# Substitutions in a minibinder against a bacterial DUF6985 protein

The target, a bacterial DUF6985 domain-containing protein: MTTIVVSYFDGAEVELDEEPDPDAPESAAALASFLALTEADRLLDTRHVFAFYKDYYEEAGKPEWLDAEMGVPQSPADIWDHVTPGPVTVKKGRKEDENWYVVMQAECGWDVERGLMMVWRNGATLTKVGGYNGHLTNVNAYADPALEAVVYKARNPEYTTRIAE

The starting binder, 76 residues long: MKTLEELKKEFREVRKRFAKLREAFTEFILKYGDDGFDEDAYEAFFPTVDPEERLELRRRYYKLRKEIKKKEKELQ

Co-folded model of the target and the binder:
Amino acid sequence: MTTIVVSYFDGAEVELDEEPDPDAPESAAALASFLALTEADRLLDTRHVFAFYKDYYEEAGKPEWLDAEMGVPQSPADIWDHVTPGPVTVKKGRKEDENWYVVMQAECGWDVERGLMMVWRNGATLTKVGGYNGHLTNVNAYADPALEAVVYKARNPEYTTRIAE
Amino acid sequence: MKTLEELKKEFREVRKRFAKLREAFTEFILKYGDDGFDEDAYEAFFPTVDPEERLELRRRYYKLRKEIKKKEKELQ
């Protein structure tokens, strides 16, 4: 059992579920890139996770029970108080996808059942946020190539977020 | 009356159960193909899981989280 220290989450210690593939140096490179991310990188990614929360909150009908459990975030960055980092895995993309992805099964206070899946393409760019569903990309999850740049695919399109240009 | 340590142990057990459900969901999804099943897959998967257990786990999660926060505040 291996643990890693994640600077992106302020030095949190999490499990690394499996070692990088020794026959694919890109796997170790993706992990190394991820471990180099910092709190500043996480704060720049806030909009994606906050959008997931807002979309969930509105879809659930702005429920009083959730306000009681979490409180109401006073700013988007407060959402990180409700996220717990979790185990990390590195996986190669499907078929023709030559990217390697760092995947974290995190937890969030608003959707405890599905959790918070976070995926960083090549360990460097957050490219997918949502409930944990096993897919490495939104393109695969929704069978829609137009979603290549989408990070959080919202039910309310107003909350859909994209990789920063 | 449970101690903070006992509450945290129970909370970790509830969190582990949710993690196992997410693992089972991933296996379910991969069995039926990967592309285009995200939202429909959740609806297809959850009837295969005991709805009473799901509801109880959810209630326990929030109850324990609240009790832990309360006890931590009292011990400060």

The site consisted largely of target loops. Binder helices 1 and 3 met the stretch from Glu107 to Gly115, while helix 1, helix 2 and the loop between them faced the region from Tyr132 to Ala143. Helix 3 also reached the target's helical Trp65 and Glu69.

All structures and binding effects here were computed, not measured. Each variant was built on the best design so far, the incumbent.

## D34P

The binder's loop residue Asp34 formed a salt bridge with target Arg94 and a backbone hydrogen bond to His135. The D34P mutant was predicted to bind about as well as the incumbent. Proline gave up both bonds but lay against target Ala141 and Tyr142, perhaps compensating. The incumbent stayed.

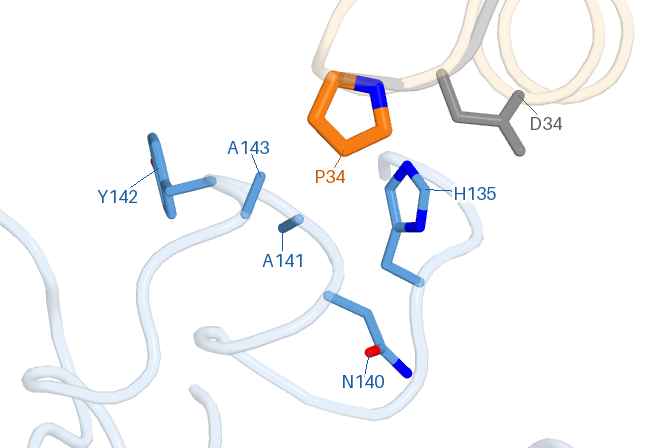
D34P near target His135, Ala141 and Tyr142, with the old binder overlaid on the new pose: old side chain gray, new orange, target residues blue. The close-ups each come from a single predicted structure, whose polar contacts are dashed; the text follows the consensus of the predictions, so the two can differ.

## R22H

Arg22, on binder helix 1, hydrogen-bonded to the backbone of target Val112 and packed against Arg114, Gly115 and Tyr132. Compared with the incumbent, R22H showed a loss of predicted affinity and was dropped. No reliable pose emerged; histidine probably lacked arginine's reach.

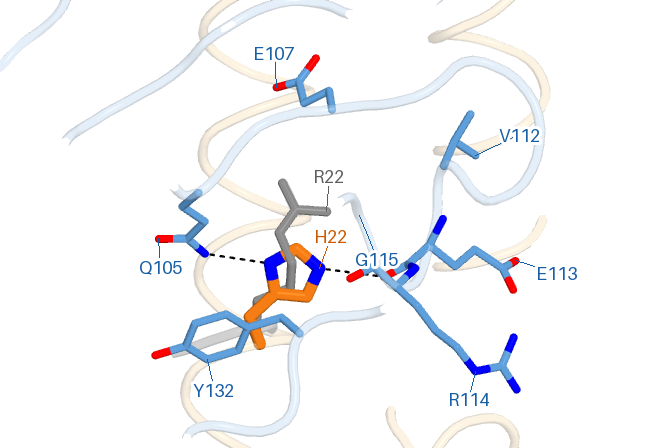
R22H with target Val112, Arg114, Gly115 and Tyr132.

## F18W + D38E + E39P

Phe18, on helix 1, covered target Val112 and Glu113. On helix 2, Asp38 hydrogen-bonded to target Asn133 and Tyr142, and Glu39 paired with target Arg155. Together the substitutions weakened predicted binding and were discarded. The complex was too uncertain to interpret, though crowding or a proline-distorted helix was plausible.

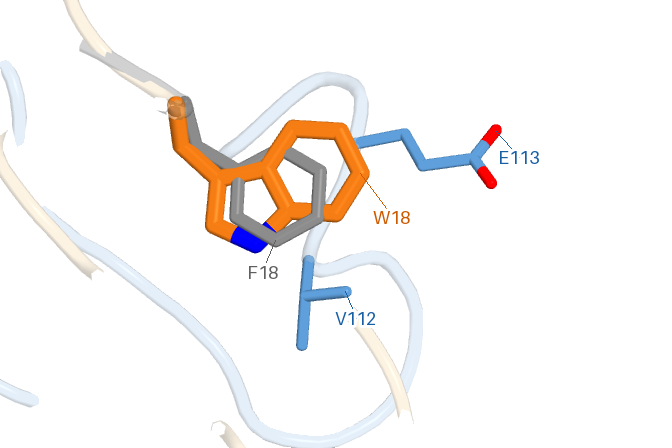
F18W beside target Val112 and Glu113.

## R15Y + F25R + K69R

On helix 1, Arg15 made a salt bridge with target Glu107, and Phe25 rested on target Asn133. Lys69, on helix 3, had no lasting partner. With these substitutions, the binder was expected to bind less tightly, so the incumbent remained. Its placement was uncertain, and no single change could be blamed.

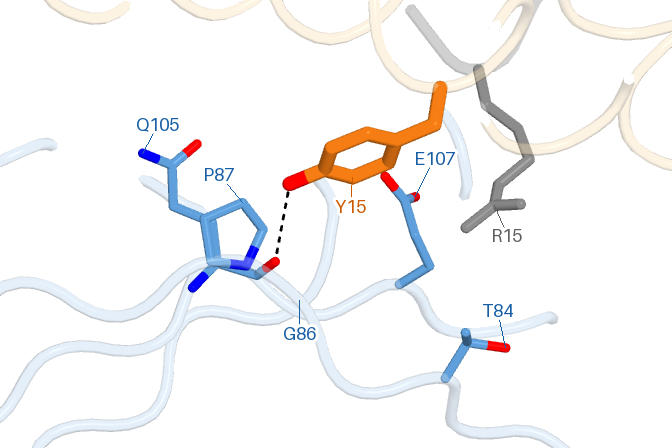
R15Y near target Thr84, Gln105 and Glu107.

## R15M + Y62L

Arg15 paired with target Glu107. Tyr62, on helix 3, packed against target Trp65, Glu69 and Val112 and hydrogen-bonded to the Gly109 backbone. The substitutions reduced predicted affinity and were rejected. There was no dependable pose, but leucine could supply neither tyrosine's broad ring nor its hydroxyl.

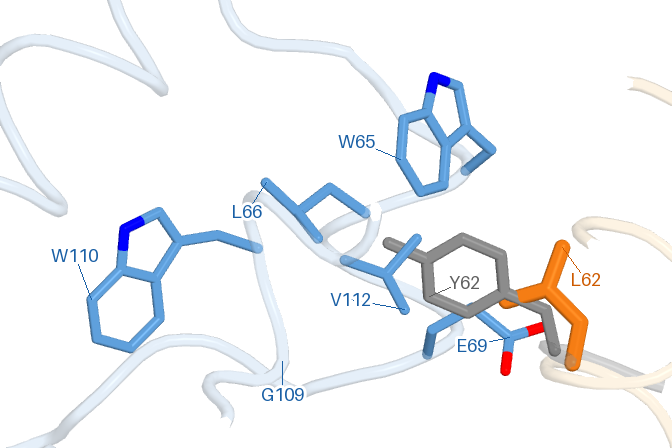
Y62L with target Trp65, Glu69, Gly109 and Val112.

## R15L

This time Arg15, the partner of target Glu107, changed alone. The variant was predicted to keep roughly the incumbent's affinity and was not adopted. Leucine still packed on Glu107, suggesting that the salt bridge was dispensable and casting suspicion on Y62L in the previous variant.

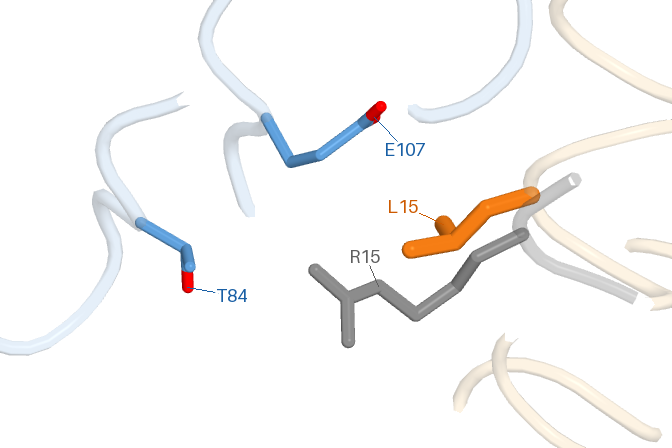
R15L beside target Thr84 and Glu107.

## T26A

Thr26, on helix 1, only grazed target Tyr132 and Gly134. The T26A mutant was predicted to bind more avidly and became the incumbent. Alanine brushed the same residues and Asn133, while binder Asp34 lost its bonds to target Arg94 and His135. These contacts did not explain the gain, although alanine's small size and helical preference might have helped.

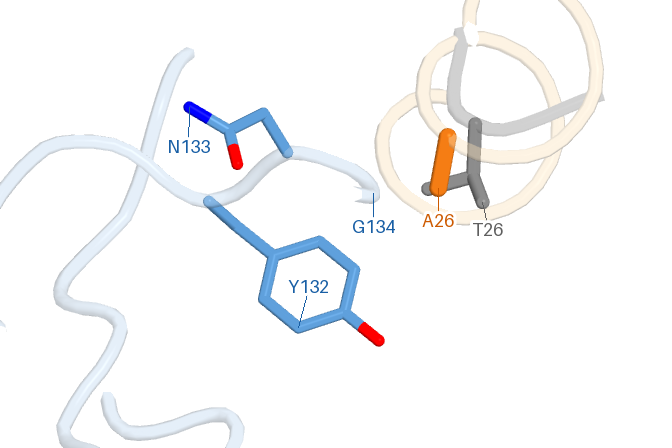
T26A with target Tyr132, Asn133 and Gly134.

## I29T + D34P + D38V

Ile29, on helix 1, packed against target Asn133 and His135, which Asp34 now scarcely reached. Asp38 hydrogen-bonded to target Asn133 and lay against Ala141 and Tyr142. Relative to the incumbent, this variant showed a gain in computed affinity, and all three substitutions were kept.

Thr29 hydrogen-bonded to the target's Gly134 backbone, and Pro34 had no stable contact. Val38 retained the packing and a backbone bond to target Ala141. A new polar bond and one less charge to bury may have helped, but neither was tested alone.

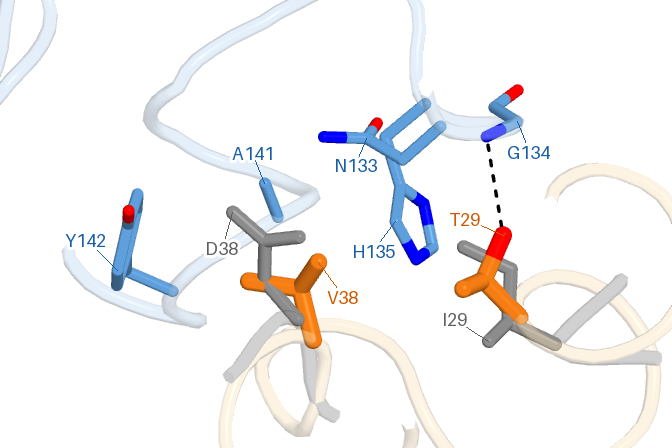
D38V and I29T with target Asn133, Gly134, His135, Ala141 and Tyr142.

## R65N

Binder Arg65, on helix 3, now formed a salt bridge with target Glu69. R65N left predicted binding about as it was, and arginine stayed. Asparagine found no regular partner, so the bridge probably contributed little, or was offset as binder Tyr62 regained its bond to target Gly109.

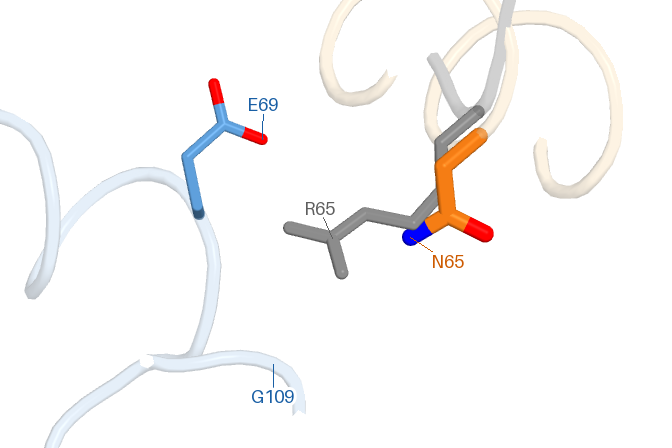
R65N near target Glu69 and Gly109.

## F18I + A26H + R58M

Phe18 packed on target Val112 and Glu113, and Ala26 now sat against target Tyr132 and Asn133. Arg58, on helix 3, skimmed target Trp65 and Val112. With these changes, the binder was expected to bind less tightly, and they were dropped.

Ile18 made only glancing contact, His26 hydrogen-bonded to target Lys91, and Met58 packed on target Val112 and Glu113. Binder Arg22 and Tyr42 lost hydrogen bonds to target Gln105 and Glu113, respectively. The bulkier His26 might have shifted helix 1, though the cause remained unresolved.

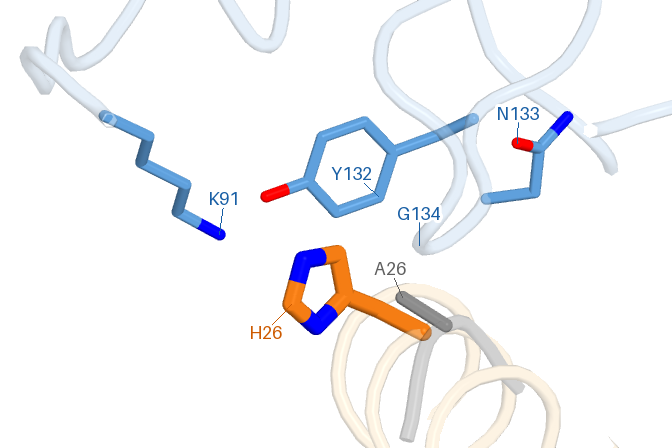
A26H with target Lys91, Tyr132, Asn133 and Gly134.

## F18L + F37P

Phe18 still covered target Val112 and Glu113, while the loop's Phe37 hardly met target Ala141. These substitutions enhanced predicted affinity and were carried forward. Leu18 touched its neighbours only lightly, Pro37 packed on target Tyr142, and binder Val38 reached target His135. Proline may have braced the entry to helix 2, but the credit could not be divided.

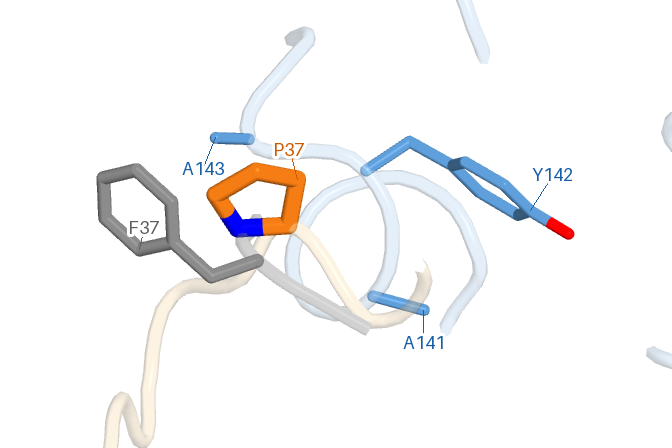
F37P beside target Ala141, Tyr142 and Ala143.

## P34K + R58Q + K69R

Pro34 now made a backbone hydrogen bond to target His135. Arg58 packed on target Val112 and paired with Glu113, while binder Lys69 grazed target Glu69. The variant was expected to match the incumbent roughly and was set aside. Lys34 had no persistent contact and Arg69 stayed peripheral. Gln58 kept the Val112 packing, suggesting that position 58 could do without its charge.

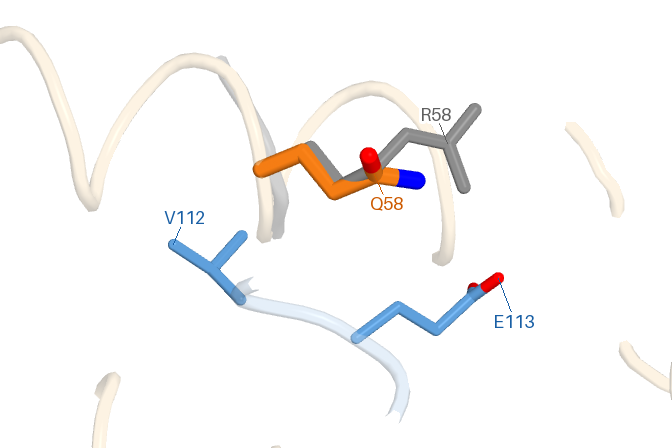
R58Q with target Val112 and Glu113.

## G36S + E39D + Y42H

The loop's Gly36 bonded backbone to backbone with target Asn140. On helix 2, Glu39 rested on target Tyr142, and Tyr42 packed against and hydrogen-bonded to target Arg114. This mutant was predicted to bind much like the incumbent, which remained. Ser36 and Asp39 made only faint contact, while His42 still packed on Arg114. The lost hydrogen bonds were apparently not essential.

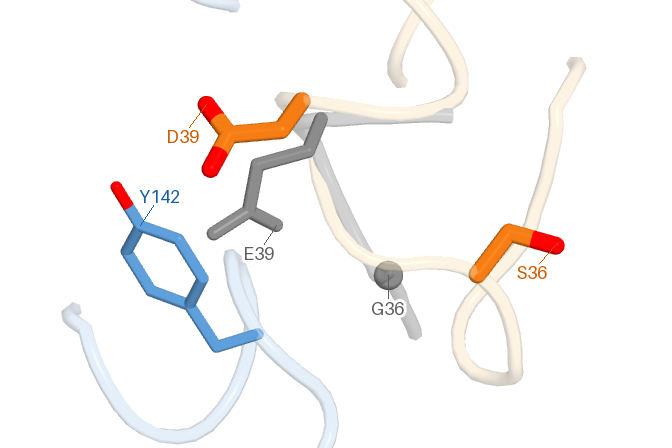
G36S and E39D near target Tyr142, with the old binder overlaid on the new pose.

## V38M + E39F + Y62I

Val38 nestled among target Asn133, His135, Ala141 and Tyr142, with Glu39 also on Tyr142. Tyr62 spanned target Trp65, Glu69 and Val112 and bonded to Gly109. Against the incumbent, the variant showed a loss of modelled affinity and was rejected.

Met38 lost the His135 contact and the backbone bond to Ala141, Phe39 lay on target Arg155, and Ile62 merely brushed Glu69. Losing the ring at 62 was again a plausible cause, though not an isolated one.

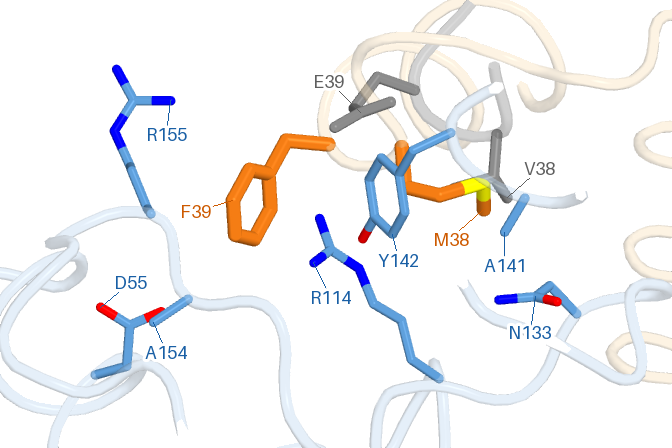
V38M and E39F with target Asn133, Ala141, Tyr142 and Arg155.

## Y61Q

Tyr61, on helix 3, packed against target Val112. Y61Q weakened predicted binding sharply and was discarded. No trustworthy pose remained. Val112 probably needed the cover of an aromatic ring, which flexible, polar glutamine could not provide.

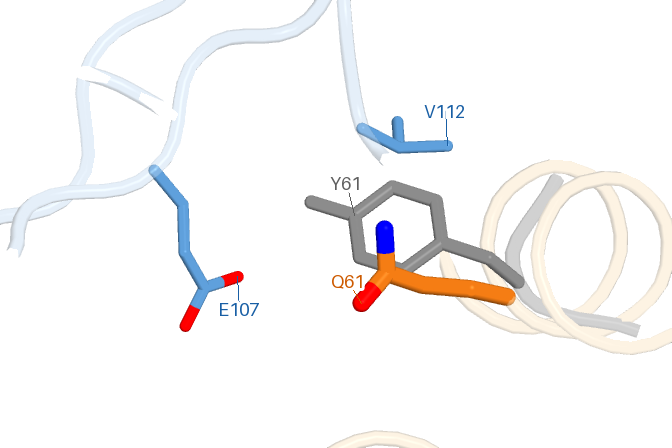
Y61Q near target Glu107 and Val112, with the variant overlaid on the earlier design's pose.

## G33Y

Gly33, in the binder's loop, lightly touched target His135. With G33Y, the binder was expected to bind more tightly, and it became the incumbent. Tyr33 hydrogen-bonded to His135 through its backbone, binder Thr29 packed on that histidine, and Pro34's backbone switched to target Arg94 and Asn140. The ring itself showed no packing on the target, so replacing flexible glycine may have helped by reshaping the loop.

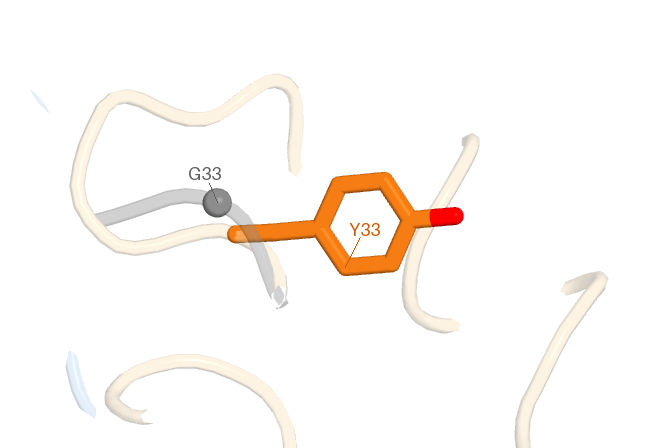
G33Y, with no target residue close enough to be drawn.

## What the predictions favored

The best design carried F18L + T26A + I29T + G33Y + D34P + F37P + D38V. It had a confidently modelled interface and was predicted to bind far better than the start.

Its sequence: MKTLEELKKEFREVRKRLAKLREAFAEFTLKYYPDGPVEDAYEAFFPTVDPEERLELRRRYYKLRKEIKKKEKELQ

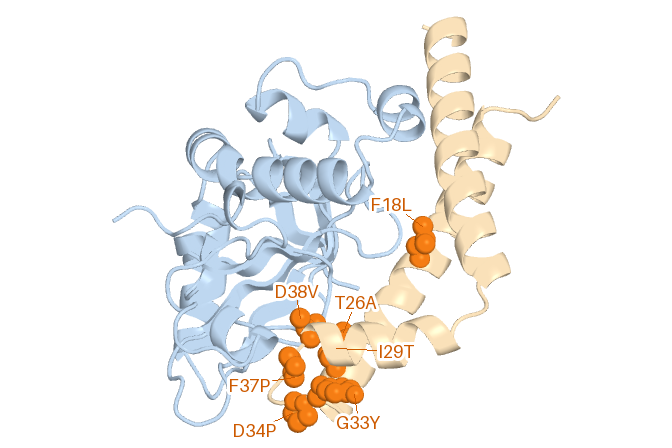
The final complex, with the target pale blue, the binder pale orange and the side chains changed from the start as orange spheres.

The predictions favored a long arginine at binder position 22, reaching the backbone of target Val112 and Glu113, and tyrosine at 61, covering Val112. Tyrosine at 62, against target Trp65 and Gly109, also seemed important, though it was never changed alone.

Along the target's Tyr132 to Ala143 region, they favored alanine at binder position 26 and a residue other than glycine, here tyrosine, at 33. Thr29, Pro37 and Val38 suited that surface too, and Leu18 sufficed beside target Val112, but each arrived with other substitutions.

The binder's salt bridges from positions 15, 34, 58 and 65 appeared expendable. The changes to avoid were shortening Arg22, stripping the ring from Tyr61 and probably Tyr62, and, more tentatively, adding bulk at 26 or 38.